The target is an HTH cro/C1-type domain-containing protein from Bifidobacterium, possibly just one domain of it.

Target sequence: MTNKQSMADRWIGATVSRLLKEDGYKYSDMARRMRMPYSTFSAKRHGRSPFSFPEIYAICLITGRDPAEFVPPKSHLRLLPKHPGK

Starting antibody Fv, numbered sequentially along each chain: VH: QVQLVQSGAEVKETGESLNISCKVSGNIKNLGIISWVRQMPGNGLEWMGRIIALDSEINYRPSFQGHVTISADKSTSTAYLQWRSLKASDTAMYYCARDRVILVGTYALIAGLEIWGQGTMVTVSS VL: EIVMTQSPLTLPVTPGAPASISCRSSQSLVNSEGDTLLDWYLQKPGQSPQLLIYLASNRASGVPDRFSGSGSGTDFTLKISRVEAEDVGVYYCMQSLRGGDFGQGTRLEIK

Computed backbone of the complex, before any changes:
């Protein structure tokens, strides 16, 4: 359901936001480097829409960060419903 | 801010080996994409090649391929330029520089050398 | 390999006057996405090169607005609207479409 996907997207967006701040990148500069309208980038950083894998990889190439840093914790990736009691 | 800090000046003889380094320093912890640029005494700039540290892809200018080795150590955030056997014609200033990356559709575009090291002067005498 | 040809090779300029540097490439620098892979650098005396302009016309961070780049295809121009003493040095264009190739450099001097 959308809530589980939204949890992963929120985590990834928050992680992008935090790591860019740590690395001294302005969000507007990153949006420009990604050729993304600022409002679109803002929506993705807040988890309202997902980053694509090419977008995450580009952030990694720009910042030098490892893609593994953007893999959400298991608790944010449970996308399959629990098996009903048999 | 990010800085590239290069190893110190070298005075060598022909036939000796040499390894010079370029370390990422400052807020950025990882190499990214690093190019090497040669400037022979009294001459202009020559791009030698680059390494994409994330996947270890190396692109050499053909005239330098086989004459130098470009490498990186991601654990120490350091790029290297190496010679097995120096020639007098290797006397030059050597710069490392961090490549600018821009996303275009689904592709990364390498466009410009946005951050430069201080240079390493290499002098090779016969 | 793409041949990059700059003119003039030496440019004496009166302080406060405009300056213009030309760069030509042996091949179009426009990629399949429509981007023009031409950069400009300044190397001040005794210093490392610094990026001035990327993608033909975009100023790098911290570069004064008196610097501007224009052109597409094979013909490019760097302009300085009012030359200042700190602008002295050697200016290089560079293609980044395939690997990299620098022009020979243009030495800007104050008269």
């Amino acid at each position: 359901m959308t809530n589980k996907q939204s949890m992963a997207d929120r985590w990834i967006g928050a992680t992008v936001s935090r790591l860019l701040k740590e690395d001294g990148y302005k969000y507007s500069d990153m949006a420009r480097r990604m050729r993304m309208p600022y409002s679109t980038f803002s929506a993705k950083r807040h988890g309202r829409s997902p980053f694509s894998f090419p977008e995450i990889y580009a952030i990694c190439l720009i910042t030098g960060r490892d893609p593994a840093e953007f893999v959400p914790p298991k608790s944010h990736l449970r996308l399959l419903p629990k098996h009903p009691g048999k | 801010q990010v800085q590239l800090v290069q190893s110190g000046a070298e005075v060598k003889e022909t036939g000796e080996s040499l390894n010079i380094s370029c370390k990422v320093s400052g807020n950025i912890k990882n190499l990214g994409i690093i190019s090497w640029v040669r400037q022979m005494p009294g001459n202009g700039l020559e791009w030698m090649g680059r390494i994409i540290a994330l996947d270890s892809e190396i692109n050499y200018r053909p005239s330098f391929q086989g004459h130098v080795t470009i490498s990186a150590d991601k654990s120490t955030s350091t790029a290297y330029l190496q010679w097995r056997s120096l020639k007098a014609s290797d006397t030059a200033m050597y710069y490392c520089a961090r490549d600018r990356v821009i996303l275009v559709g689904t592709y990364a575009l390498i466009a410009g050398l946005e951050i430069w090291g201080q240079g390493t002067m290499v002098t090779v005498s016969s | 390999e793409i041949v990059m040809t700059q003119s003039p090779l030496t440019l004496p300029v009166t302080p406060g006057a405009p300056a213009s540097i030309s760069c030509r490439s042996s091949q179009s620098l426009v990629n399949s996405e429509g981007d023009t892979l031409l950069d400009w650098y300044l190397q001040k005396p005794g210093q490392s090169p610094q990026l001035l302009i990327y993608l033909a016309s975009n100023r790098a961070s911290g570069v004064p607005d008196r610097f501007s780049g224009s052109g597409s295809g094979t013909d490019f121009t760097l302009k300085i609207s009012r030359v200042e003493a700190e602008d002295v040095g050697v200016y290089y264009c560079m293609q980044s479409l395939r690997g990299g190739d620098f022009g020979q450099g243009t030495r800007l001097e104050i008269k």

Every structure and outcome here is a computed prediction, untested by experiment.

## Design 1: positions 30 and 103

What happens on changing heavy-chain asparagine 30 to arginine and leucine 103 to methionine?

Prediction: Binding is stronger, and this design becomes the incumbent, the best so far. In CDR-H1, Asn30 rested against the target's Gly64; the longer Arg30 reaches Asp23, Thr63 and Arg65 and hydrogen-bonds to Thr63's backbone. In CDR-H3, Met103 keeps leucine's backbone hydrogen bond to target Arg33 and trades contact with Ala58 for Pro54. Either substitution could be responsible.

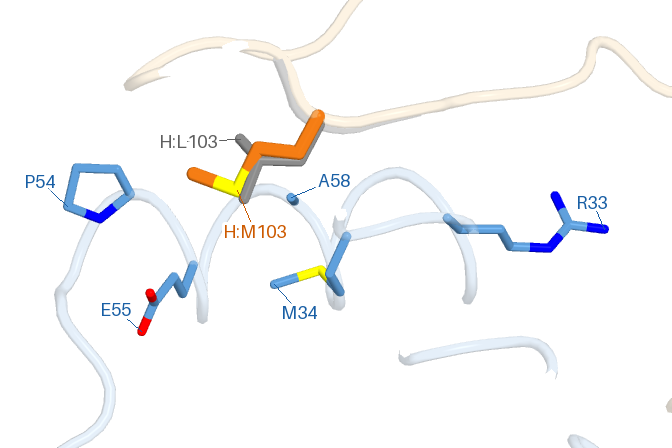
Heavy-chain leucine 103 (gray) to methionine (orange), with target Arg33, Met34, Pro54, Glu55 and Ala58 (blue). Throughout, dashed lines are the polar contacts of just the one model drawn; the text goes by what most predictions agree on, which may be fewer bonds.

## Design 2: positions 28 and 54

How does the incumbent respond to heavy-chain isoleucine 28 to leucine with leucine 54 to aspartate?

Prediction: Binding is far weaker, and no reliable pose emerges. Ile28 lay against the target's Tyr25, while Leu54 in CDR-H2 nestled among target Tyr57, Cys60, Leu61 and Pro67. Putting a charge into that hydrophobic patch is the likelier cause, though neither substitution is isolated.

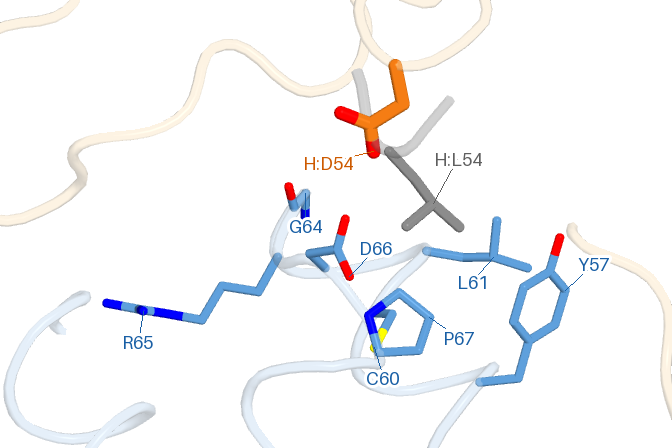
Heavy-chain leucine 54 to aspartate, with target residues including Tyr57, Cys60, Leu61 and Pro67.

## Design 3: positions 27 and 98

What about heavy-chain asparagine 27 to tyrosine and arginine 98 to tyrosine?

Prediction: Binding is essentially unchanged, so the incumbent stays. Either residue at 27 only grazes the target's Asp23 and Gly24. In CDR-H3, Tyr98 preserves arginine's hydrogen bond to target Tyr25, adds one to Ile62's backbone and removes a positive charge near Arg33. These apparent advantages bring no net gain.

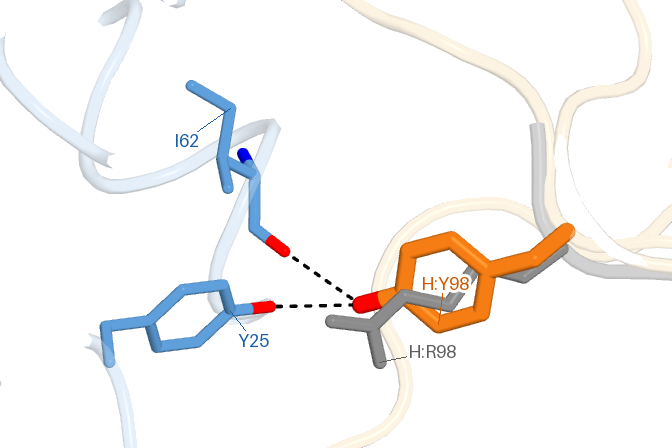
Heavy-chain arginine 98 to tyrosine, with target Tyr25 and Ile62.

## Design 4: position 108

What does heavy-chain alanine 108 to proline do?

Prediction: It is expected to help, and the new incumbent carries it. Ala108 in CDR-H3 hardly reached the target's Leu61, whereas Pro108 sits against Tyr57, Ala58 and Leu61. Heavy-chain Val101 also gains contact with Leu61. The nonpolar ring probably suits this helical face and may stiffen the loop.

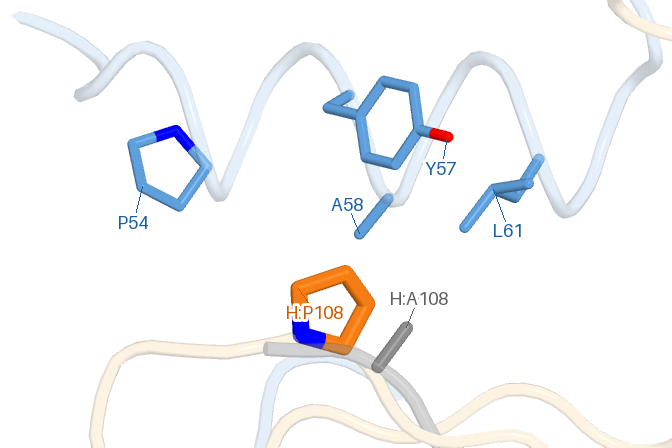
Heavy-chain alanine 108 to proline, with target Pro54, Tyr57, Ala58 and Leu61.

## Design 5: positions 28 and 102

How do heavy-chain isoleucine 28 to lysine and isoleucine 102 to valine fare together?

Prediction: The pair is predicted to diminish binding and is dropped. Lys28 leaves the target's Tyr25 for the acidic Glu22 and Asp23, but forms no salt bridge. In CDR-H3, Ile102 brushed target Arg33 and Arg35, and the smaller valine brushes only Arg33. Lost packing at either site could matter.

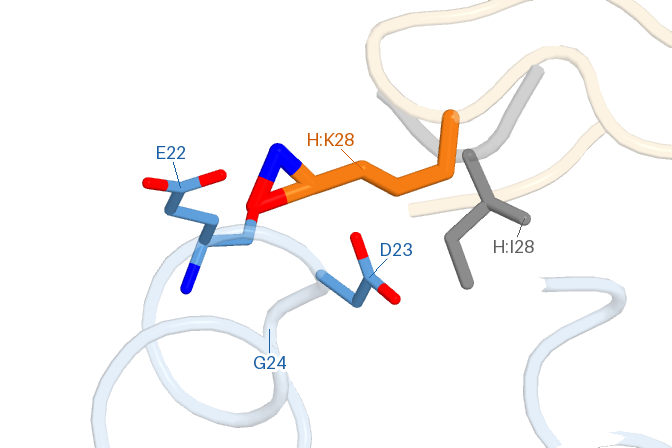
Heavy-chain isoleucine 28 to lysine, with the old binder overlaid on the new pose beside target Glu22, Asp23 and Gly24.

## Design 6: position 28

And heavy-chain isoleucine 28 to lysine by itself?

Prediction: It is expected to hurt, so the incumbent stands. Lys28 gives up isoleucine's contact with the target's Tyr25 and only skims Glu22 and Asp23. Heavy-chain Arg30 and Lys74 also lose hydrogen bonds to the target's backbone. Nearby opposite charges seem a poor replacement for these contacts.

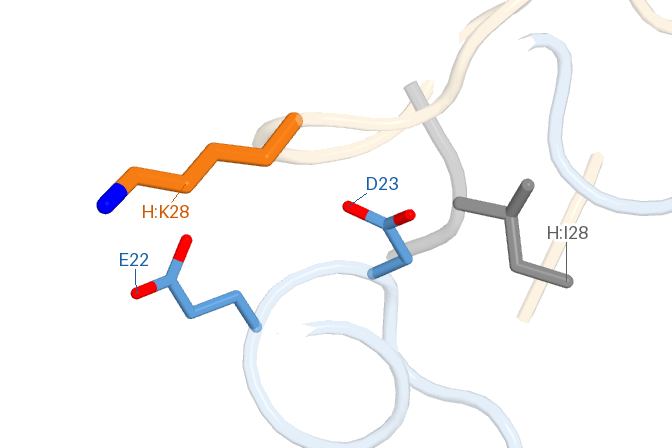
Heavy-chain isoleucine 28 to lysine, with the old binder overlaid on the new pose beside target Glu22 and Asp23.

## Design 7: positions 28 and 55

What if heavy-chain isoleucine 28 to lysine comes with aspartate 55 to glutamate?

Prediction: The pair is predicted to boost binding, and both substitutions enter the incumbent. In CDR-H2, Asp55 had no lasting contact; glutamate, one carbon longer, lies against the target's Tyr57 and hydrogen-bonds to it. This time Lys28 stays on target Tyr25, despite the like charge of nearby Arg33. Since lysine alone was a predicted loss, the glutamate probably supplies the gain.

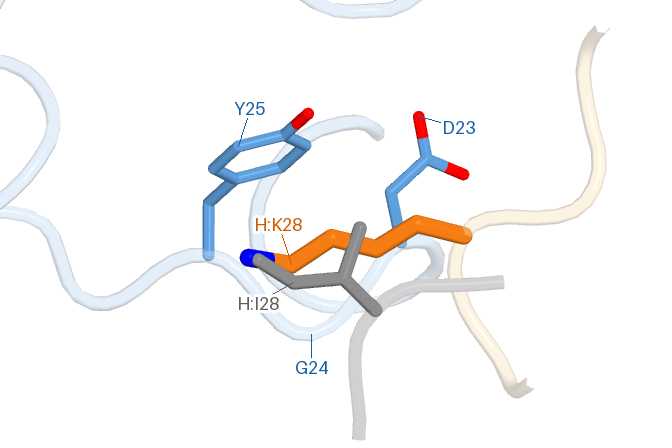
Heavy-chain isoleucine 28 to lysine, with target Asp23, Gly24 and Tyr25.

## Design 8: position 107

What follows from heavy-chain tyrosine 107 to glutamate?

Prediction: Binding is weaker, and Tyr107 is retained. This CDR-H3 ring rested on the target's Pro54, while glutamate finds no stable partner. Heavy-chain Arg30 also loses the salt bridge it makes with target Asp23 in the incumbent. Aromatic rings pair well with proline, which a carboxylate probably cannot match.

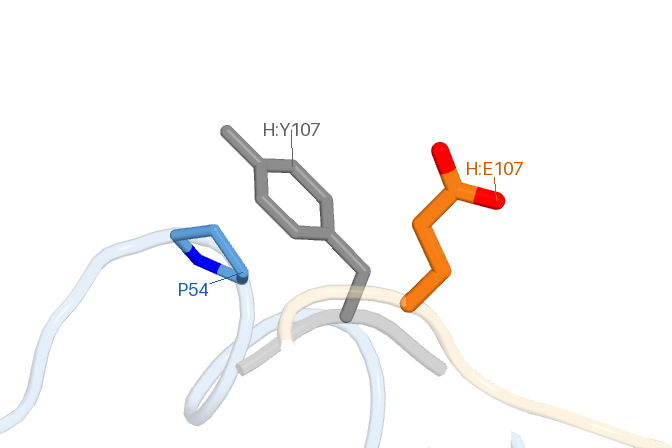
Heavy-chain tyrosine 107 to glutamate, with target Pro54.

## Design 9: position 102

How does heavy-chain isoleucine 102 to valine do alone?

Prediction: This is a predicted loss, leaving the incumbent in place. Both side chains merely brush the target's Arg33, so local contacts do not explain the result. Farther off, heavy-chain Lys28 slips from target Tyr25, perhaps reflecting an indirect effect.

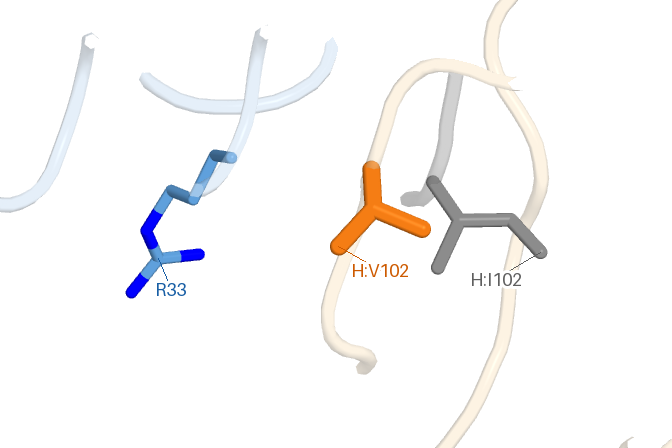
Heavy-chain isoleucine 102 to valine, with target Arg33.

## Design 10: position 30

What is the effect of heavy-chain arginine 30 to phenylalanine?

Prediction: It is expected to hurt badly and is discarded. Phe30 touches the target's Asp23, Thr63, Gly64 and Arg65, but cannot reproduce arginine's salt bridge to Asp23. Heavy-chain Lys28, Ile33 and Tyr107 lose contacts too. This polar site appears to reward charge pairing over bulk, even with the positive target Arg65 close by.

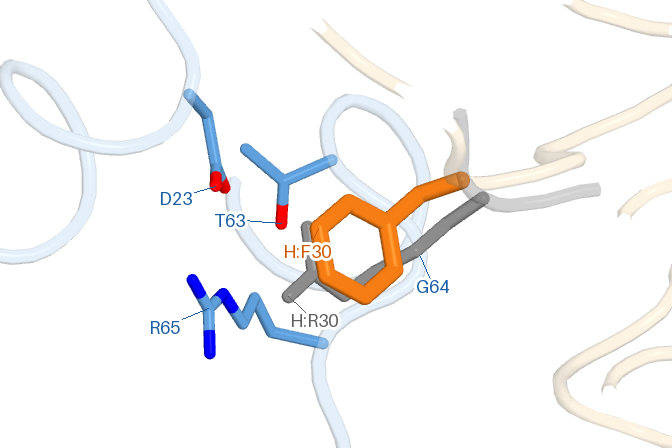
Heavy-chain arginine 30 to phenylalanine, with target Asp23, Thr63, Gly64 and Arg65.

## Design 11: positions 32 and 101

Where do heavy-chain glycine 32 to lysine and valine 101 to alanine lead?

Prediction: Binding is much weaker, and the incumbent holds. In CDR-H1, Gly32 lightly touched the target's Leu61 and Gly64; lysine meets Thr63 and hydrogen-bonds to Tyr25. Ala101 gives up valine's packing against target Leu61 and Ile62, and the pose moves. Added bulk, lost hydrophobic contact or both may be to blame.

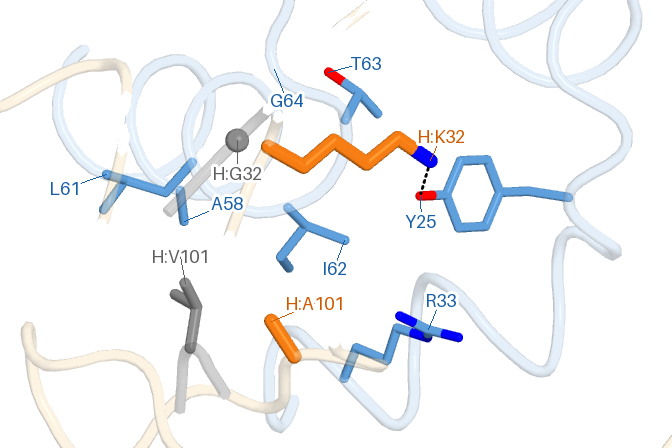
Heavy-chain glycine 32 to lysine and valine 101 to alanine, with target residues including Tyr25, Leu61, Ile62 and Thr63.

## Design 12: position 104

What comes of heavy-chain valine 104 to glycine?

Prediction: A large predicted gain makes this the incumbent. Val104 in CDR-H3 had no consistent contact, and glycine only grazes the target's Arg35. Its neighbors change more: heavy-chain Ile102 settles against Arg35, and Met103 regains its backbone hydrogen bond to target Arg33. Heavy-chain Arg30 also recovers its bond to target Thr63's backbone. Glycine's flexibility may let the loop fit more closely.

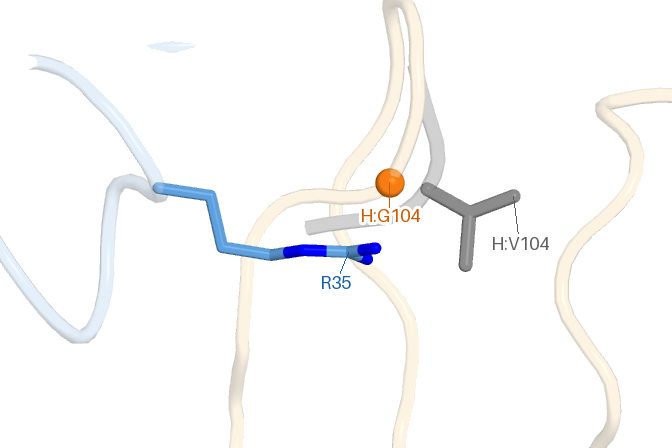
Heavy-chain valine 104 to glycine, with target Arg35.

## Design 13: position 106

How does heavy-chain threonine 106 to valine compare?

Prediction: Binding is about the same, and threonine stays. These similarly shaped side chains both sit at the fringe of the target's Pro54, so the hydroxyl at this CDR-H3 position seems to matter little.

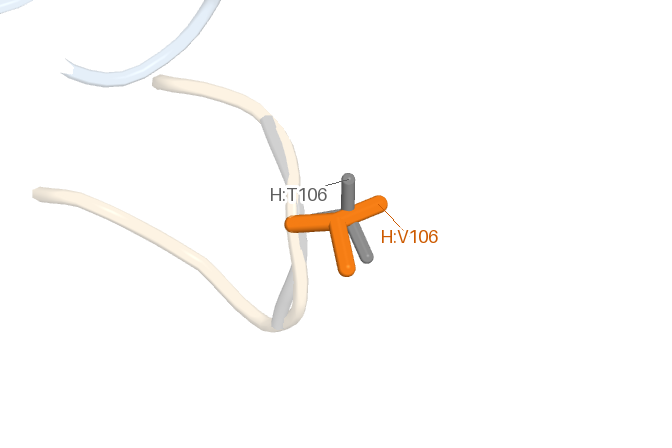
Heavy-chain threonine 106 to valine, with no target residue near enough to draw.

## Design 14: positions 102 and 35

What results from heavy-chain isoleucine 102 to aspartate with light-chain aspartate 35 to glutamate?

Prediction: The pair is predicted to diminish binding, and neither is kept. Asp102 exchanges packing against the target's Arg35 for a salt bridge, while light-chain Glu35 in CDR-L1 maintains the existing bridge to that arginine. Heavy-chain Arg30 loses its bond to target Thr63. A second acid may be worth less than isoleucine's packing, although the light-chain substitution could also contribute.

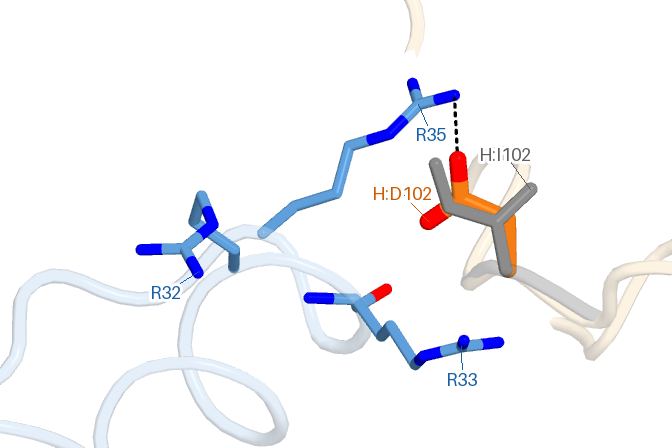
Heavy-chain isoleucine 102 to aspartate, with target Arg32, Arg33 and Arg35.

## Design 15: positions 52 and 35

What happens with heavy-chain isoleucine 52 to glutamate and light-chain aspartate 35 to valine?

Prediction: Binding is far weaker, so the incumbent remains. In CDR-H2, Ile52 scarcely met the target's Leu61, and glutamate now presses a charge against that hydrophobic residue. Light-chain Val35 forfeits the salt bridge to target Arg35. Both are plausible costs, and they cannot be separated here.

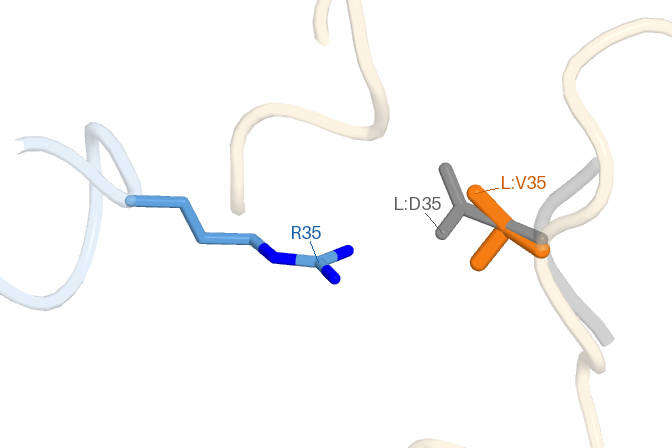
Light-chain aspartate 35 to valine, with target Arg35.

## What this target wants

Design 12 is the best overall, with predicted binding far stronger than at the start. It carries heavy-chain Lys28, Arg30, Glu55, Met103, Gly104 and Pro108.

Final sequence: VH: QVQLVQSGAEVKETGESLNISCKVSGNKKRLGIISWVRQMPGNGLEWMGRIIALESEINYRPSFQGHVTISADKSTSTAYLQWRSLKASDTAMYYCARDRVIMGGTYPLIAGLEIWGQGTMVTVSS VL: EIVMTQSPLTLPVTPGAPASISCRSSQSLVNSEGDTLLDWYLQKPGQSPQLLIYLASNRASGVPDRFSGSGSGTDFTLKISRVEAEDVGVYYCMQSLRGGDFGQGTRLEIK

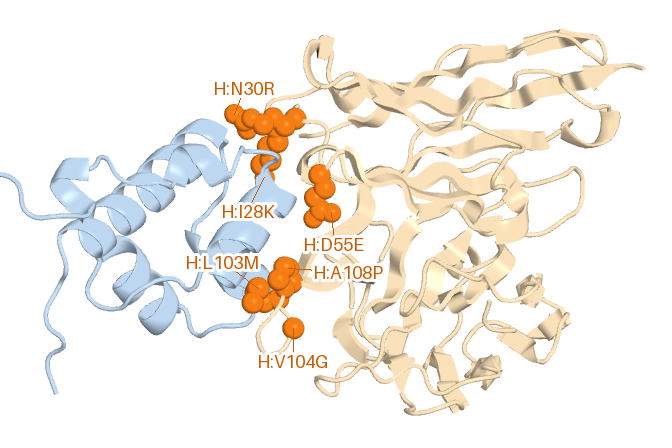
The whole final complex, with the target pale blue, the binder pale orange and side chains that differ from the start as orange spheres.

The predictions favor nonpolar cover for the target's helical face from Pro54 to Ile62, supplied by heavy-chain Leu54, Val101, Met103, Tyr107 and Pro108. At its edge, heavy-chain Glu55 has the length to hydrogen-bond with target Tyr57.

Around that core, they favor specific charge pairs: heavy-chain Arg30 with target Asp23, and light-chain Asp35 with target Arg35. Heavy-chain Glu114 also pairs with target Arg33, though it was never varied. In CDR-H3, glycine at 104 and isoleucine at 102 are preferred, apparently letting the loop lie along target Arg33 to Arg35.

On the heavy chain, the predictions argue against phenylalanine at 30, valine at 102, glutamate at 107, and lysine at 28 without Glu55. With less certainty, because these came in pairs, they discourage acids at heavy-chain 52, 54 or 102, bulk at 32, a smaller residue at 101, and removing the light-chain acid at 35.